A nanobody against the helical face of a P-II protein

A methionine lay at the heart of this site, on one of two helices that offered a greasy patch rimmed with charged and polar side chains. The target was nitrogen regulatory protein P-II from Sphingomonadales, and the binder a nanobody, numbered here sequentially. All structures and binding effects were computed, and none was measured.

Target: MIETTPRERIEVLVDAPLAPRLADMAEAAGITGHTLIRTESGRGRHGDWSEDLISGATAKYIFLTIANPDRAETFLQMIAPLLDSHGLVVLRSTVDVIRPERF

Starting nanobody: QVQLQESGGGLVQAGGSLRLSCAKSGRTDDLIAMGWFRQAPGKEREFVAAILWKSGNANYADSVKGRFTILRDKGMNTAYLQMNSLEPEDTAVYYCAALDLDTETGDVPLFWGQGTQVTVSS

Backbone model:
Amino acid sequence: MIETTPRERIEVLVDAPLAPRLADMAEAAGITGHTLIRTESGRGRHGDWSEDLISGATAKYIFLTIANPDRAETFLQMIAPLLDSHGLVVLRSTVDVIRPERF
Amino acid sequence: QVQLQESGGGLVQAGGSLRLSCAKSGRTDDLIAMGWFRQAPGKEREFVAAILWKSGNANYADSVKGRFTILRDKGMNTAYLQMNSLEPEDTAVYYCAALDLDTETGDVPLFWGQGTQVTVSS
Repeated sequence: MIETTPRERIEVLVDAPLAPRLADMAEAAGITGHTLIRTESGRGRHGDWSEDLISGATAKYIFLTIANPDRAETFLQMIAPLLDSHGLVVLRSTVDVIRPERF
Repeated sequence: QVQLQESGGGLVQAGGSLRLSCAKSGRTDDLIAMGWFRQAPGKEREFVAAILWKSGNANYADSVKGRFTILRDKGMNTAYLQMNSLEPEDTAVYYCAALDLDTETGDVPLFWGQGTQVTVSS
């Protein structure tokens, strides 16, 4: 039987220049790991984006992390002032992780 | 320019207490959070505690829960780390960190203090 442990999965859709700062904020919240997932293109309330350096379109990333509930809540509170001003799209879900010592 | 002024470290016997302080100078009213990390010789820096500046909500590493308390004084722009029931394993350089929002540029800089030594003897 594989045992699992609940953790909080956080995904933030963010403009490329802000992505490193989310990593800094996660570190300050005590979160030790994250993944940046480059997006190819998409559409939001304020227009489209794509990863196209020739056209000058602004790239977006998904900042992905998995953390215990206390650290996840701390991180979410840290990014709250940026939600409207930086157009962040934030998803939070509870997931069961296998081998929780890796998160 | 933002600077972090740390104080309160030193040598203490196991079971004892110390209180660290970290005062932020420079731009006012845009602080998101303050906290401490620590690094023992030969080990990676690890999170200790953080406090959200507006709400006052605190978060702690499991290794210090129940023994350490982080507090803030918004009027003095100062965070405090009360460290009780100190153990030799708490020996480390403690670094204050401040997460700021620069509303003029949109930057979210992370500032670090110079570090203060805490030594717990048995």

That methionine, M78, was covered by the binder's I32, L52 and L99. CDR3 lay across the target's R21, D24, M25 and L82, while framework residues reached its E27 and D70.

The first round tried D107S in CDR3, and the variant was predicted to bind about as well as the start. Serine gave up the salt bridge to the target's R21, but the neighbouring V108 gained a backbone hydrogen bond to that arginine and the binder's D62 paired with the target's R71, perhaps compensating. The swap was not kept.

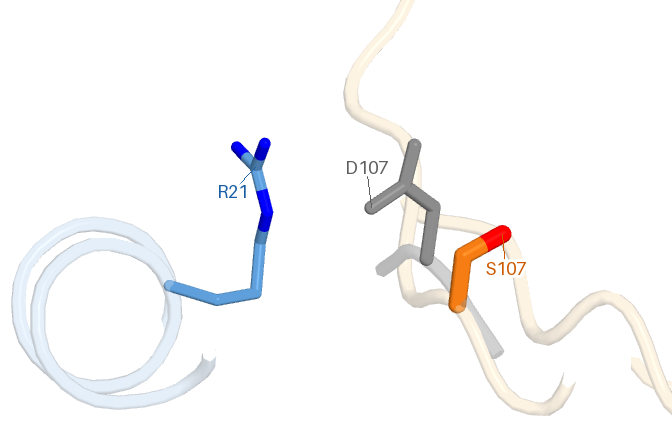
D107S beside the target's R21, with the old side chain gray, the new one orange and target residues blue. Throughout, dashed lines are the polar contacts of just the one model drawn; the text counts only contacts that most of the models share.

Swapping in G106Q, also in CDR3, made a stronger binder in the prediction. Glycine had offered only a backbone hydrogen bond to the target's H86. Glutamine kept it, lay against H86 and hydrogen-bonded to S85, apparently suiting this polar loop. The variant became the parent sequence.

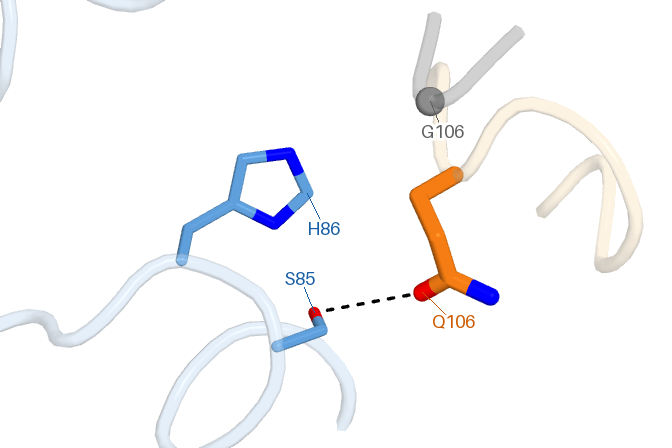
G106Q with the target's S85 and H86.

Once N57F was introduced in CDR2, the modelled interaction strengthened. Asparagine had only grazed the target's Q77, whereas the ring rested against D70 and E73, probably using their carbon stems as a packing surface. The binder's S55 also gained a hydrogen bond to Q77, although its R45 lost the salt bridge to E27. The swap was kept.

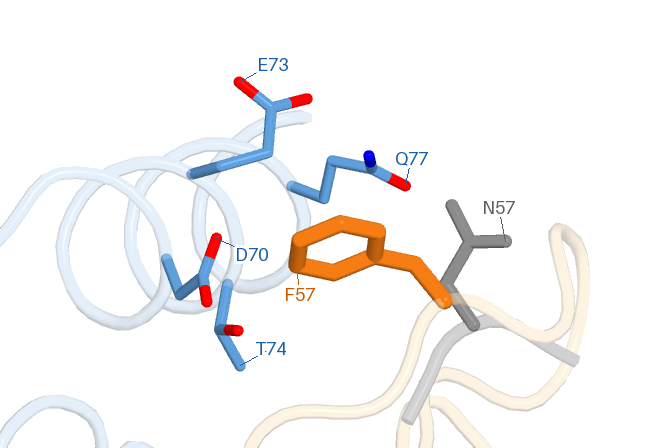
N57F with the target's D70, E73, T74 and Q77.

L110N in CDR3 rendered the binder far less sticky by prediction. Leucine had lain against the target's D24, and with asparagine no reliable complex emerged. I suspect the position needed hydrophobic bulk despite its acidic neighbour. The parent sequence stood.

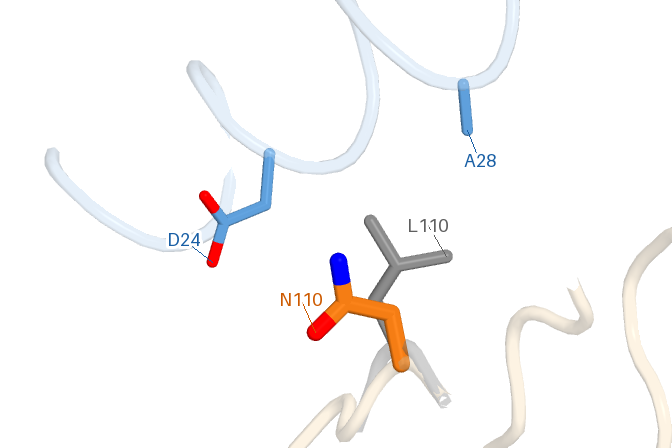
L110N with the target's D24 and A28.

Against the parent sequence, N59S in CDR2 was predicted to bind more weakly and was dropped. Asparagine had touched the target's D70 and R71 and hydrogen-bonded to T74. Serine merely brushed T74, and was presumably too short to span these partners.

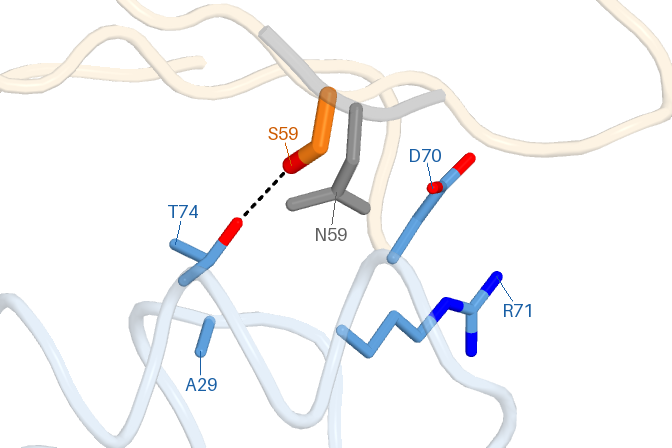
N59S with the target's A29, D70, R71 and T74.

Swapping in L52Q in CDR2 left a much weaker binder in the calculation, and it was discarded. Leucine had sat against the target's T74 and Q77, while the variant could not be placed with confidence. Burying an amide beside the greasy patch was probably costly.

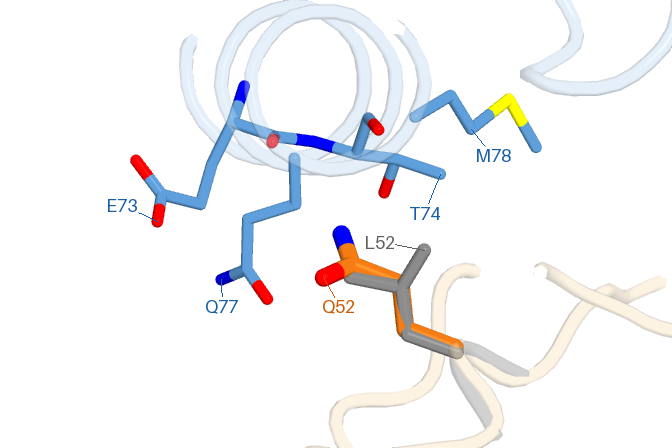
L52Q laid onto the earlier design's pose, with the target's E73, T74, Q77 and M78.

With D107L, the predicted interaction weakened sharply, and the parent sequence stayed. Aspartate had paired with the target's R21, and leucine yielded no dependable model. Since serine had lost that salt bridge harmlessly, leucine's bulk or greasiness seemed a likelier cause than the missing charge.

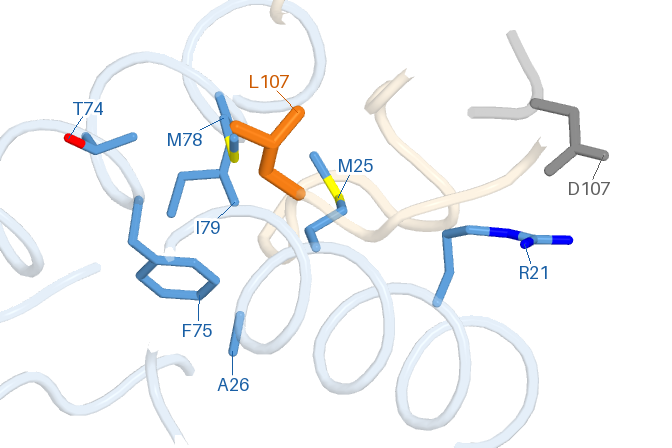
D107L laid onto the earlier design's pose, with the target's R21, M25, A26, T74, F75, M78 and I79.

N59Q+L110F made the modelled binder much less sticky and was set aside. Of position 59's target partners, glutamine retained R71 but lost D70 and T74, while F110 touched D24 as leucine had. The binder's S55 and F57 also lost contacts, suggesting that CDR2 had been unseated, though neither swap could be blamed alone.

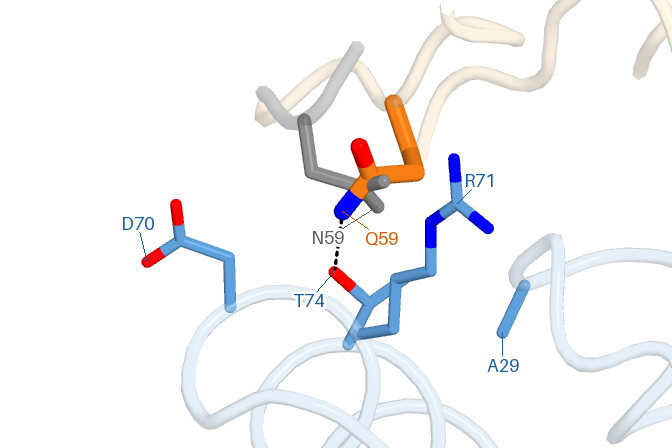
N59Q with the target's A29, D70, R71 and T74.

The P109R variant, in CDR3, was predicted to bind more tightly and became the parent sequence. Neither proline nor arginine touched the target steadily. A distant salt bridge appeared between the binder's K65 and the target's D70, but the local contacts did not explain the gain.

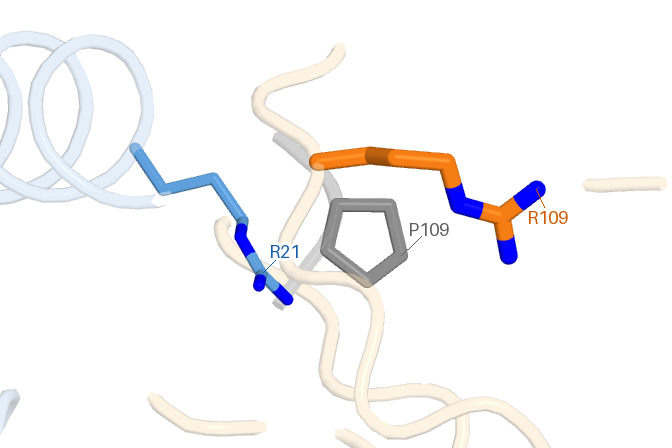
P109R near the target's R21.

Swapping in F57L+L110F gave a far weaker predicted binder, which was not kept. The ring at 57 had rested on the target's E73, whereas leucine only skimmed E73, T74 and Q77. F110 added D24 to leucine's contact with the target's A28, so extra contact was no guarantee of improvement. Either swap could have been responsible.

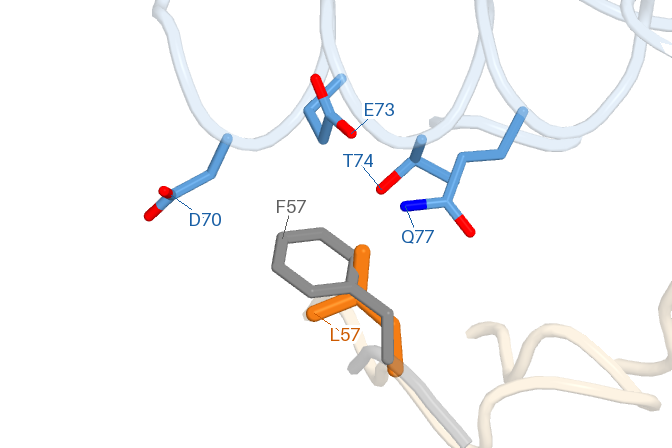
F57L with the target's D70, E73, T74 and Q77.

Once N59Y+L110Y was introduced, the computed interaction weakened greatly, and the pair was dropped. N59 had engaged the target's D70, R71 and T74, and L110 its A28, but the variant settled into no trustworthy arrangement. One or both rings may have been too large.

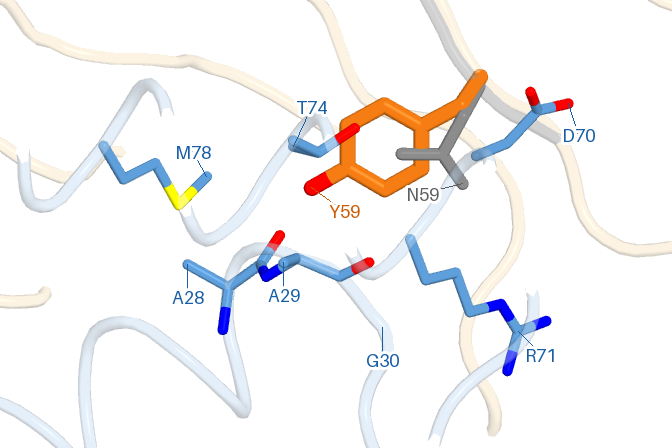
N59Y laid onto the earlier design's pose, with the target's A28, A29, G30, D70, R71, T74 and M78.

I32M in CDR1 left the binder no more or less sticky in the prediction. Isoleucine had pressed on the target's M78, and methionine lightly touched both M25 and M78. This spot seemed to accept either hydrophobic shape, and the parent sequence kept isoleucine.

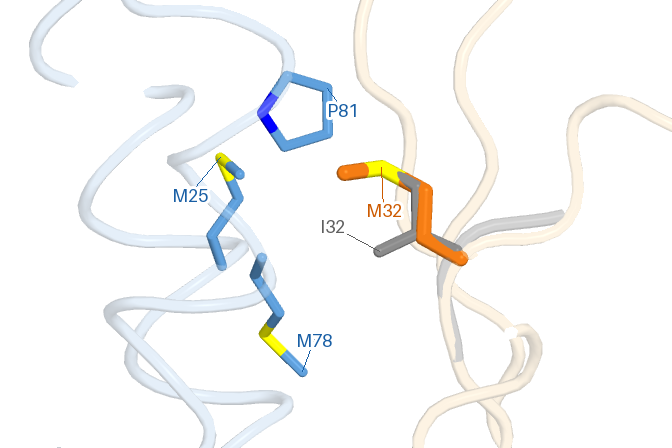
I32M with the target's M25, M78 and P81.

Compared with the parent sequence, L99I+L110V in CDR3 was predicted to bind far more weakly and was discarded. I99 kept leucine's target partners, M25, A28 and M78, but V110 touched D24 instead of A28, and the binder's D107 lost its salt bridge to R21. Branching close to the backbone at either position may have shifted the loop.

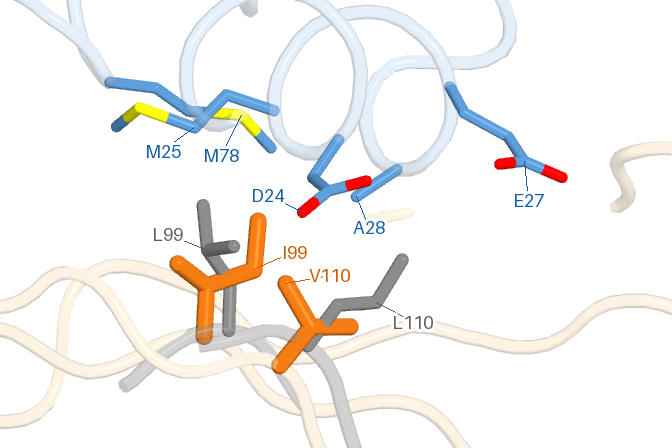
L99I+L110V with the target's D24, M25, E27, A28 and M78.

Swapping in S55H in CDR2 produced a weaker binder in the model, so serine stayed. Its hydroxyl had hydrogen-bonded to the target's Q77, which histidine scarcely contacted. The larger ring presumably could not reproduce that short-range geometry.

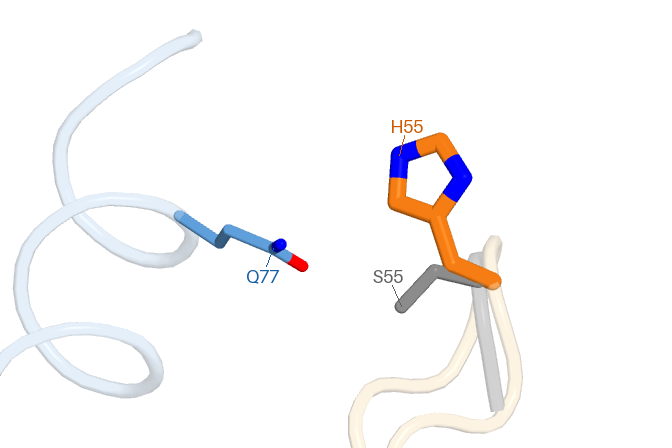
S55H with the target's Q77.

With T28D+V108P, the predicted interaction strengthened, and both swaps were carried forward. The binder's position 28, in CDR1, had no lasting contact either way. In CDR3, valine had touched the target's M25 and L82; proline added L18 and R21, with a backbone hydrogen bond to R21. The ring plausibly filled this patch and stiffened the loop, though it was never tested alone.

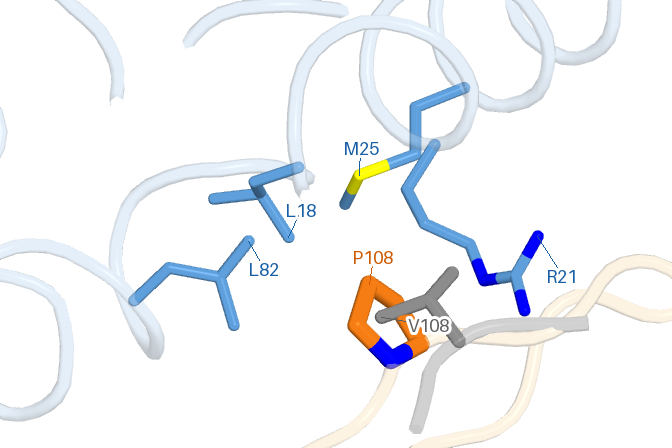
V108P with the target's L18, R21, M25 and L82.

L52I+D102N rendered the binder stickier by prediction and was adopted. Isoleucine kept leucine's contacts with the target's T74, Q77 and M78, while position 102 in CDR3 stayed clear of the target. The binder's I32 now reached P81, its F57 reached T74, and its K65 regained a salt bridge to D70. Subtle repacking or the removal of a negative charge could each have helped.

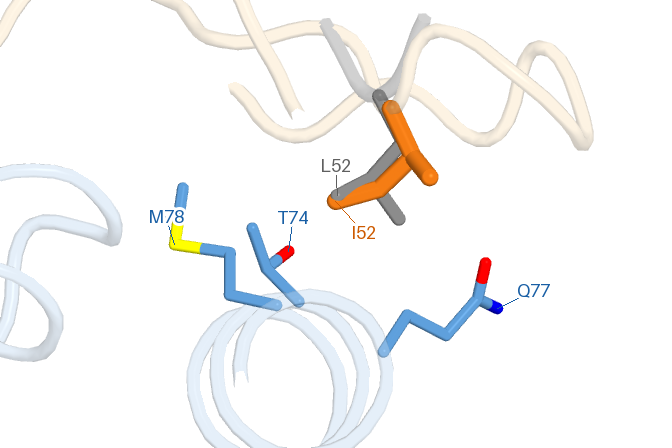
L52I with the target's T74, Q77 and M78.

That variant was the best of the run, predicted to bind far better than the start, with a confidently modelled interface. It carried T28D+L52I+N57F+D102N+G106Q+V108P+P109R.

Final nanobody: QVQLQESGGGLVQAGGSLRLSCAKSGRDDDLIAMGWFRQAPGKEREFVAAIIWKSGFANYADSVKGRFTILRDKGMNTAYLQMNSLEPEDTAVYYCAALDLNTETQDPRLFWGQGTQVTVSS

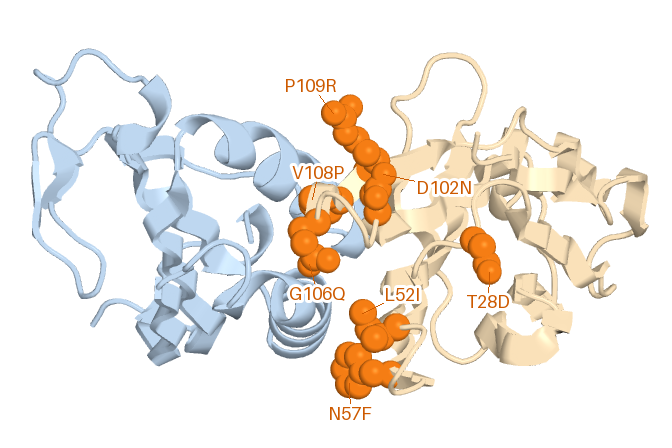
The whole final complex, with the target pale blue, the binder pale orange and side chains that differ from the start as orange spheres.

What the predictions favored against this target was a hydrophobic centre: aliphatic side chains at binder positions 32, 52 and 99 over the target's M78 and M25, and proline at 108 against L18, R21 and L82. Around it, they favored phenylalanine at 57 along E73 and T74, serine at 55 for Q77, asparagine at 59 near D70 and R71, and glutamine at 106 for S85 and H86. Position 107 took a small polar residue, charged or not, and arginine at 109 was preferred despite ending up near the like-charged R21. The changes to avoid were glutamine at 52, leucine at 107, histidine at 55 and resizing N59. Above all, the predictions favored leaving L110 against the target's D24 and A28: every variant that replaced it fared far worse, although only asparagine was tested alone.